Side-chain changes in a minibinder against 3-hydroxybutyryl-CoA dehydratase

The target was 3-hydroxybutyryl-CoA dehydratase from Actinomycetes: MRPFTLPSHDQVLELPALLEGEVTPDFIDGNGHMNIRHYLDAGASGADHLCRGMGIDDTYRGQRRLGIFTAEHHIRYLAEMHEGRKFSVHTALVARSNRAAHLLSLIIDRDAEVLSCTVEILVVGVGMDTRRPADFPDDIARHMDELVNQSDGLSWPLPLSGAMGIRIRSDRS

The starting binder had 67 residues: GSDDLYMSISAEKEDGIIEVRVTVYPNEDDEDNDDPESDDFPFGMRTFHDFPESYYDDVDDKIDDLR

In silico complex, binder last:
Amino acid sequence: MRPFTLPSHDQVLELPALLEGEVTPDFIDGNGHMNIRHYLDAGASGADHLCRGMGIDDTYRGQRRLGIFTAEHHIRYLAEMHEGRKFSVHTALVARSNRAAHLLSLIIDRDAEVLSCTVEILVVGVGMDTRRPADFPDDIARHMDELVNQSDGLSWPLPLSGAMGIRIRSDRS
Amino acid sequence: GSDDLYMSISAEKEDGIIEVRVTVYPNEDDEDNDDPESDDFPFGMRTFHDFPESYYDDVDDKIDDLR
Repeated sequence: MRPFTLPSHDQVLELPALLEGEVTPDFIDGNGHMNIRHYLDAGASGADHLCRGMGIDDTYRGQRRLGIFTAEHHIRYLAEMHEGRKFSVHTALVARSNRAAHLLSLIIDRDAEVLSCTVEILVVGVGMDTRRPADFPDDIARHMDELVNQSDGLSWPLPLSGAMGIRIRSDRS
Repeated sequence: GSDDLYMSISAEKEDGIIEVRVTVYPNEDDEDNDDPESDDFPFGMRTFHDFPESYYDDVDDKIDDLR
């Protein structure tokens, strides 16, 4: 029964903007709303920028023969964005396991100054040649741990759904 | 192959917020198929943007039903 508490526009902006965009006319569906695919694309692009910044980029795929793929999304539509709105995307790394990472993209309507959408994304490390899940290399894992520590250091809680995340792979059973 | 992936899409409205969850499975009938860290989990989607058009249509329909 507790009310859902979202971070303010200014709190989210404490995270760096990984990309900025504008709602163009082709984003709008027949009902006058921004089409879901564009919120998802924006959130996914923020996650992609974060991953590239930690070393999961074209060289990672082409030379190291490793990649990632998306296994889960959880999207929350909090406030509609109208045509012409400027937005920014702020992505944080919530948690990781040896082969999976939980990311959260926060989409800010910069004109209305509100959190418009959240996109939680679960990615899995994969071997490009094996086409099977693979552990993150040590250097990538260290970068991920740094990003997780930054997220844990925020003075405000990341607005997580509670509906997805890193699974506990317990051998205690 | 990429043709072996199944997606479960659910949408709910709670306190005026529309929530959409998508989970990728290796096989529709596999009861243990929701663990993406499993060695048996198929690799069929490559990046953040590799979802079929029918996925977006299905999500749009579910959201319209909730509005």

In the starting complex, the binder's second strand paired with the target strand spanning A71 to Y77. A long binder loop set F48 among largely nonpolar target residues, and the binder helix lay against target I36, R37 and L40. All structures were modeled, and all binding outcomes were predicted from them rather than measured. Each design was built on the best one so far, called the template.

The first design, with V22→I, T47→G, Y55→F and D60→E, showed a gain in predicted affinity. On the binder strand, I22 kept its backbone hydrogen bond to target H73 and, being larger, also packed against it. In the loop, G47 formed a backbone hydrogen bond to target T70. On the helix, F55 stayed against target L40, while E60 reached target I36 but approached the like charge of target D29. Closer packing may have helped, and all four changes entered the template.

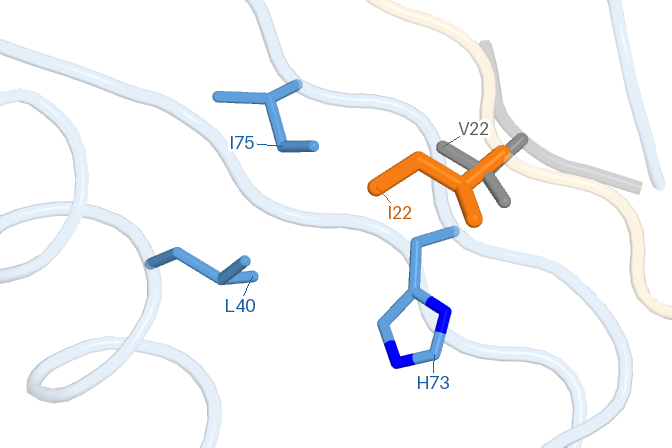
V22→I with target L40, H73 and I75, showing the old side chain in gray, the new in orange and target residues in blue. Dashes in these pictures mark polar contacts in a single prediction; the description keeps to bonds found in a majority of the models.

The design with I18→R and I63→E was predicted to bind about as well as the template. On the strand, R18 preserved the backbone bond and packing with target Y77 and added a salt bridge to target E80. On the helix, E63 still touched target I36 but lost target Y77. Gains and losses may have canceled, and neither change was kept.

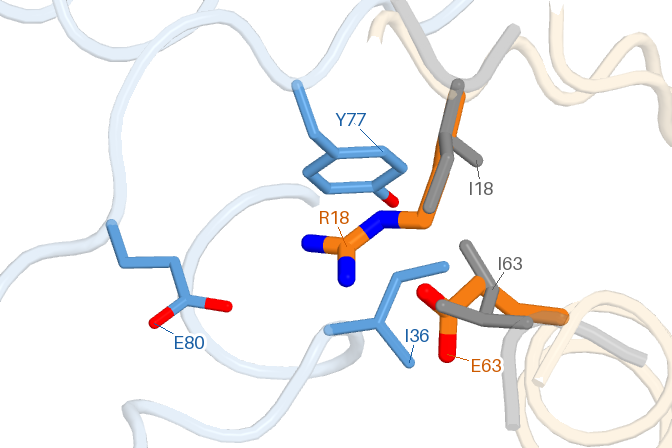
I18→R and I63→E with target I36, Y77 and E80.

Once I18→V and R21→E were introduced, the modeled interaction persisted essentially unaltered. The smaller V18 still lay against target Y77, and E21 rested on target H74, which arginine had only grazed. The strand apparently tolerated both, and the template stood.

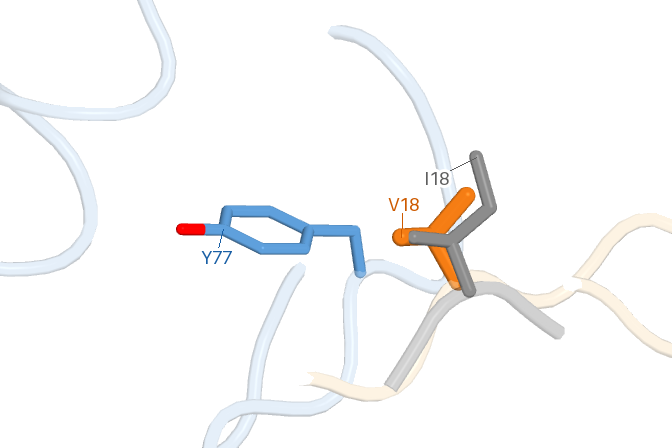
I18→V beside target Y77.

The predicted effect of M45→F and Y56→K on binding was neutral. In the loop, F45 stayed on target M128 and exchanged target V126 for G67. On the helix, K56 packed against target R37 as tyrosine had. Neither change was carried forward.

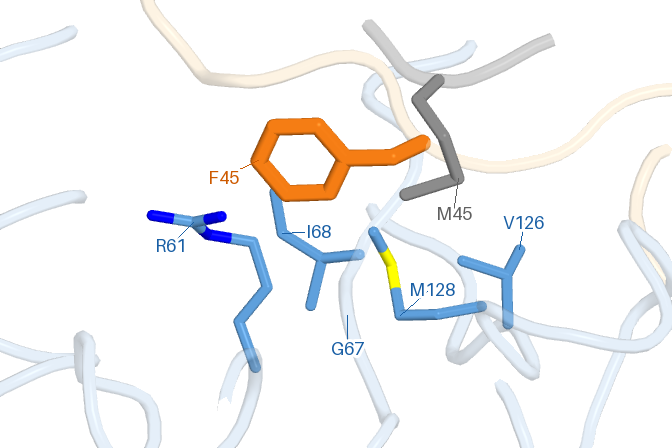
M45→F with target R61, G67, I68, V126 and M128.

Relative to the template, D34→F, P42→D, E53→R and E60→I did not appreciably alter the computed association. Binder positions 34 and 53 lost salt bridges to target R167 and R37, respectively, while I60 remained against target I36 without crowding an acid toward target D29. That relief, and a new salt bridge from binder D42 to target R131, may have compensated. The template was retained.

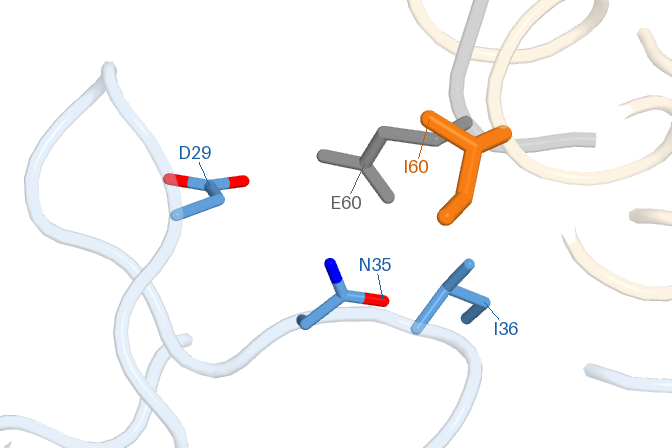
E60→I with target D29, N35 and I36.

The design combining I17→R, D39→G, D57→E and E60→F showed a loss in predicted affinity and was dropped. Binder R17 no longer packed against the like-charged target R76, although F60 stayed on target I36. Salt bridges from binder D39 to target R99 and from binder D57 to target R37 disappeared, plausibly contributing to the loss. Glutamate at 57 preserved the charge but found no lasting partner.

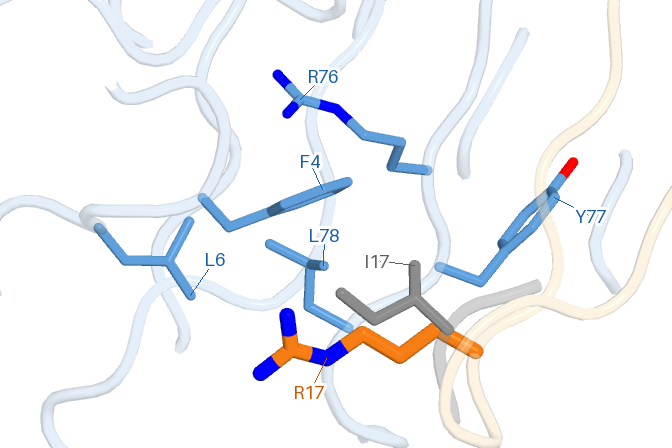
I17→R with target F4, L6, R76, Y77 and L78.

With I17→Y and I18→S, the binder was predicted to be weaker than the template, which remained in place. Y17 added target F4 to its contacts, but S18 kept only the backbone bond to target Y77. Isoleucine, arginine and valine had all packed against that tyrosine, suggesting that serine offered too little nonpolar surface, though the change at 17 may also have cost something.

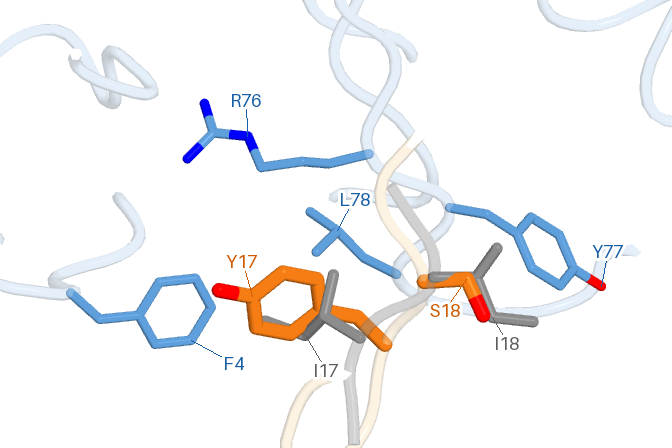
I17→Y and I18→S with target F4, R76, Y77 and L78.

Once V24→I and M45→G were introduced, the modeled interaction strengthened. On the strand, I24 retained its backbone bond to target A71 and shifted its packing from target F69 to A71. In the loop, G45 gave up methionine's contacts with target V126 and M128, while the backbone of binder D40 gained a hydrogen bond to target R132. Glycine may have let the loop settle differently, but neither change was tested alone. Both joined the template.

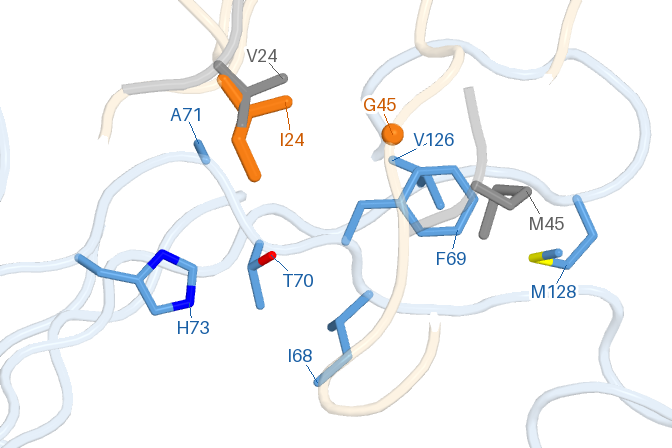
V24→I and M45→G with target residues including F69, A71, V126 and M128.

The computed effect of D34→Y, F41→E and G45→D on binding was neutral. Y34 traded a salt bridge with target R167 for packing against target E72, and E41 lost close contact with target P133. D45 gained a salt bridge to target R61, a hydrogen bond to the target I68 backbone and contact with target M128. These loop exchanges seemed to balance, and the template stood.

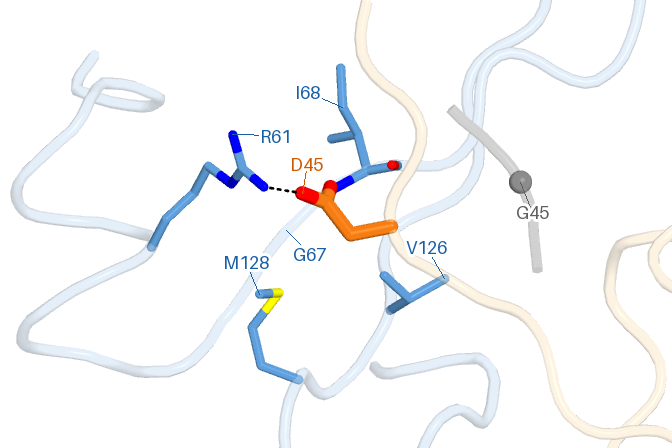
G45→D with target R61, I68 and M128, the old binder superimposed on the new pose.

Relative to the template, D34→Y, H49→N and I63→V strengthened the predicted association, and all were adopted. Y34 again gave up target R167, this time hydrogen bonding to target E72 as well as packing on it. Where binder H49 had rested against target A44 and S45, the N49 amide offered a compact donor and acceptor, and the residue bonded to target S45 and the target D41 backbone. V63 stayed on target I36. The new hydrogen bonds were a plausible source of the gain.

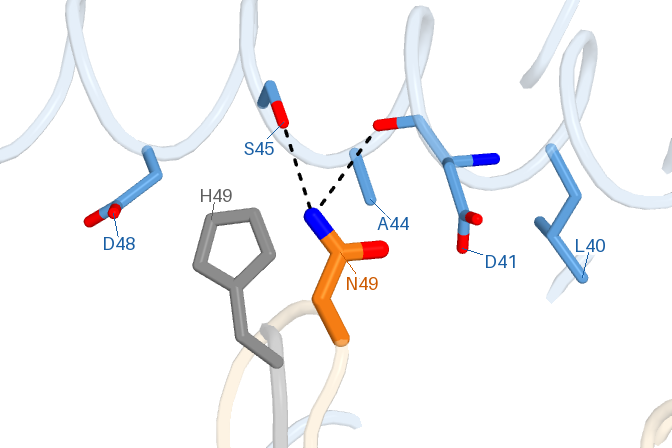
H49→N with target L40, D41, A44, S45 and D48.

The design carrying E14→Q and G45→N lost predicted affinity and was set aside. On the first strand, Q14 formed a hydrogen bond to target R2 where glutamate had no stable contact, and N45 reached target M128. Elsewhere, binder F41 left target P133 and binder Y56 left target L40. The contacts did not clearly explain the loss.

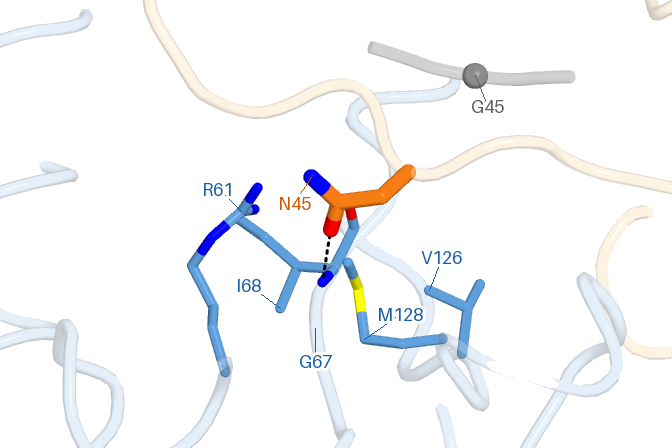
G45→N with target R61, I68 and M128, the old binder superimposed on the new pose.

The design with E37→Q and F43→S was little different from the template in predicted binding and was not kept. Q37 exchanged hydrogen bonds with target S97 and R99 for bonds to the backbone of target G165 and R167. Despite its size, S43 retained contact with target F69 and V126 and the backbone bond to target R131, so the loop appeared to accommodate both changes.

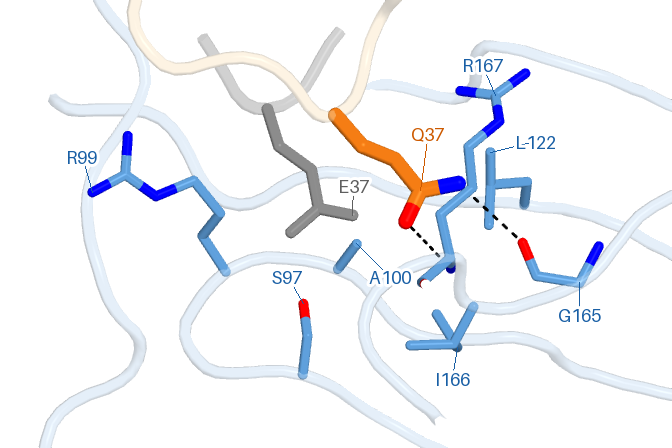
E37→Q with target residues including S97, R99, G165 and R167.

Once F41→Y and G44→P were introduced, the computed interaction strengthened, and both passed into the template. Y41 lay against target P133 as phenylalanine had, P44 only brushed target R131, and binder R67 gained contact with target H33. Proline may have stiffened the loop in a suitable shape, since the direct contacts explained little.

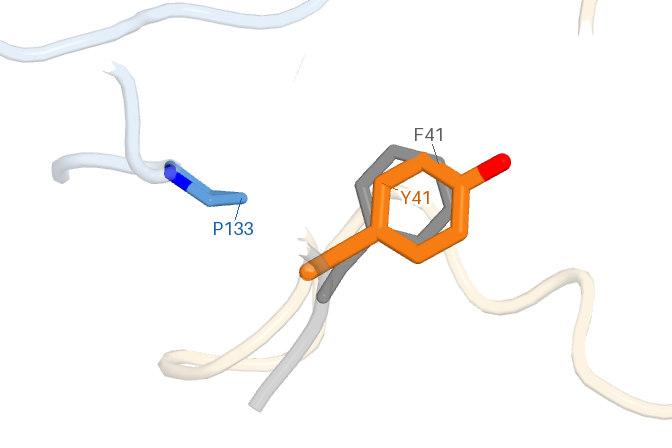
F41→Y beside target P133.

The predicted effect of I24→W, P42→Y and R67→N on binding was detrimental. W24 and Y42 gained packing against target A71 and R131, respectively. However, the binder's terminal R67 had formed a salt bridge with target D29, touched target H33 and hydrogen bonded to target Y77, and the short, neutral asparagine maintained none of this. That loss probably outweighed the added packing, and the template was retained.

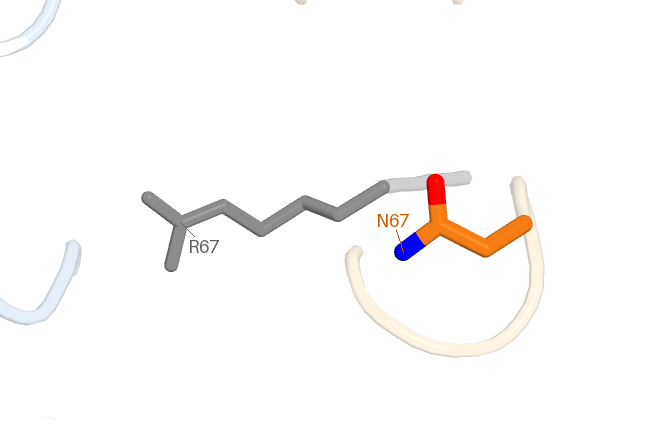
R67→N, with the old binder superimposed on the new pose and no target residue near enough to draw.

Relative to the template, I17→M, I24→V, E53→D and V63→L greatly weakened the predicted association and were discarded. M17 added contact with target F4 and L63 with target Y77, while V24 kept its backbone bond to target A71 and D53 its salt bridge to target R37. Elsewhere on the helix, binder Y56 lost its hydrogen bond to target D41, and binder E60 lost its polar links to target N35 and R37 and neared target D29. A shifted helix might account for this, but no single change could be blamed.

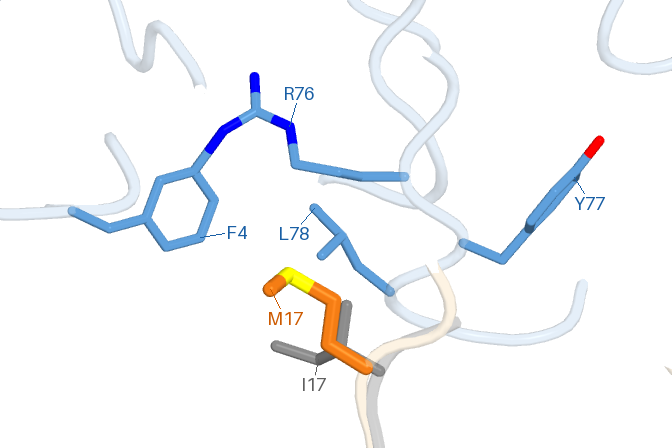
I17→M with target F4, R76, Y77 and L78.

The design with I17→V, E37→H and D57→A showed a loss in computed affinity and was not adopted. V17 still touched target R76 and L78, but H37 abandoned hydrogen bonds with target S97 and R99 for contact with target L122 and I166, and binder Y41 and F43 lost contacts nearby. A57 could not form the salt bridge to target R37. Because glutamine at 37 had shed the same hydrogen bonds without evident cost, the missing bridge or histidine's lack of replacement bonds seemed likelier causes.

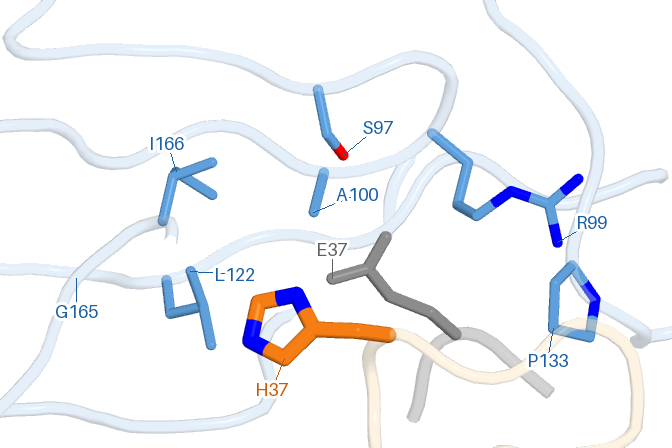
E37→H with target residues including S97, R99, L122 and I166.

The best design overall was the template completed by F41→Y and G44→P, which was predicted to bind far better than the start. It also carried V22→I, V24→I, D34→Y, M45→G, T47→G, H49→N, Y55→F, D60→E and I63→V.

Its sequence was: GSDDLYMSISAEKEDGIIEVRITIYPNEDDEDNYDPESDDYPFPGRGFNDFPESFYDDVEDKVDDLR

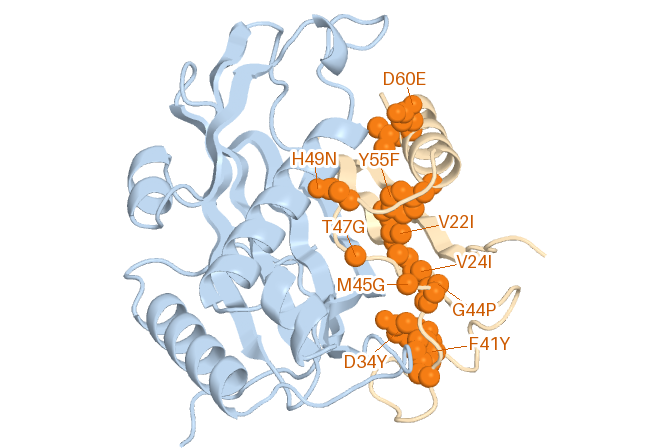
The final complex, with the target in pale blue, the binder in pale orange and side chains differing from the start as orange spheres.

The predictions favored a binder strand paired with the target through the backbone at 18, 20, 22 and 24, with branched nonpolar side chains there and isoleucine at 17. In the loop, they favored F48 in its nonpolar site (never varied), tyrosines at 34 and 41, a hydrogen-bonding amide at 49, proline at 44 and glycines at 45 and 47. Along and just beyond the helix, they favored acids facing target R37, particularly D57, a small nonpolar residue at 63 against target I36, and arginine at 67 near target D29. Designs were predicted to bind less well when they replaced binder I17, D57 or R67, or put serine at 18, although changes always came in groups and each of these preferences remained an inference.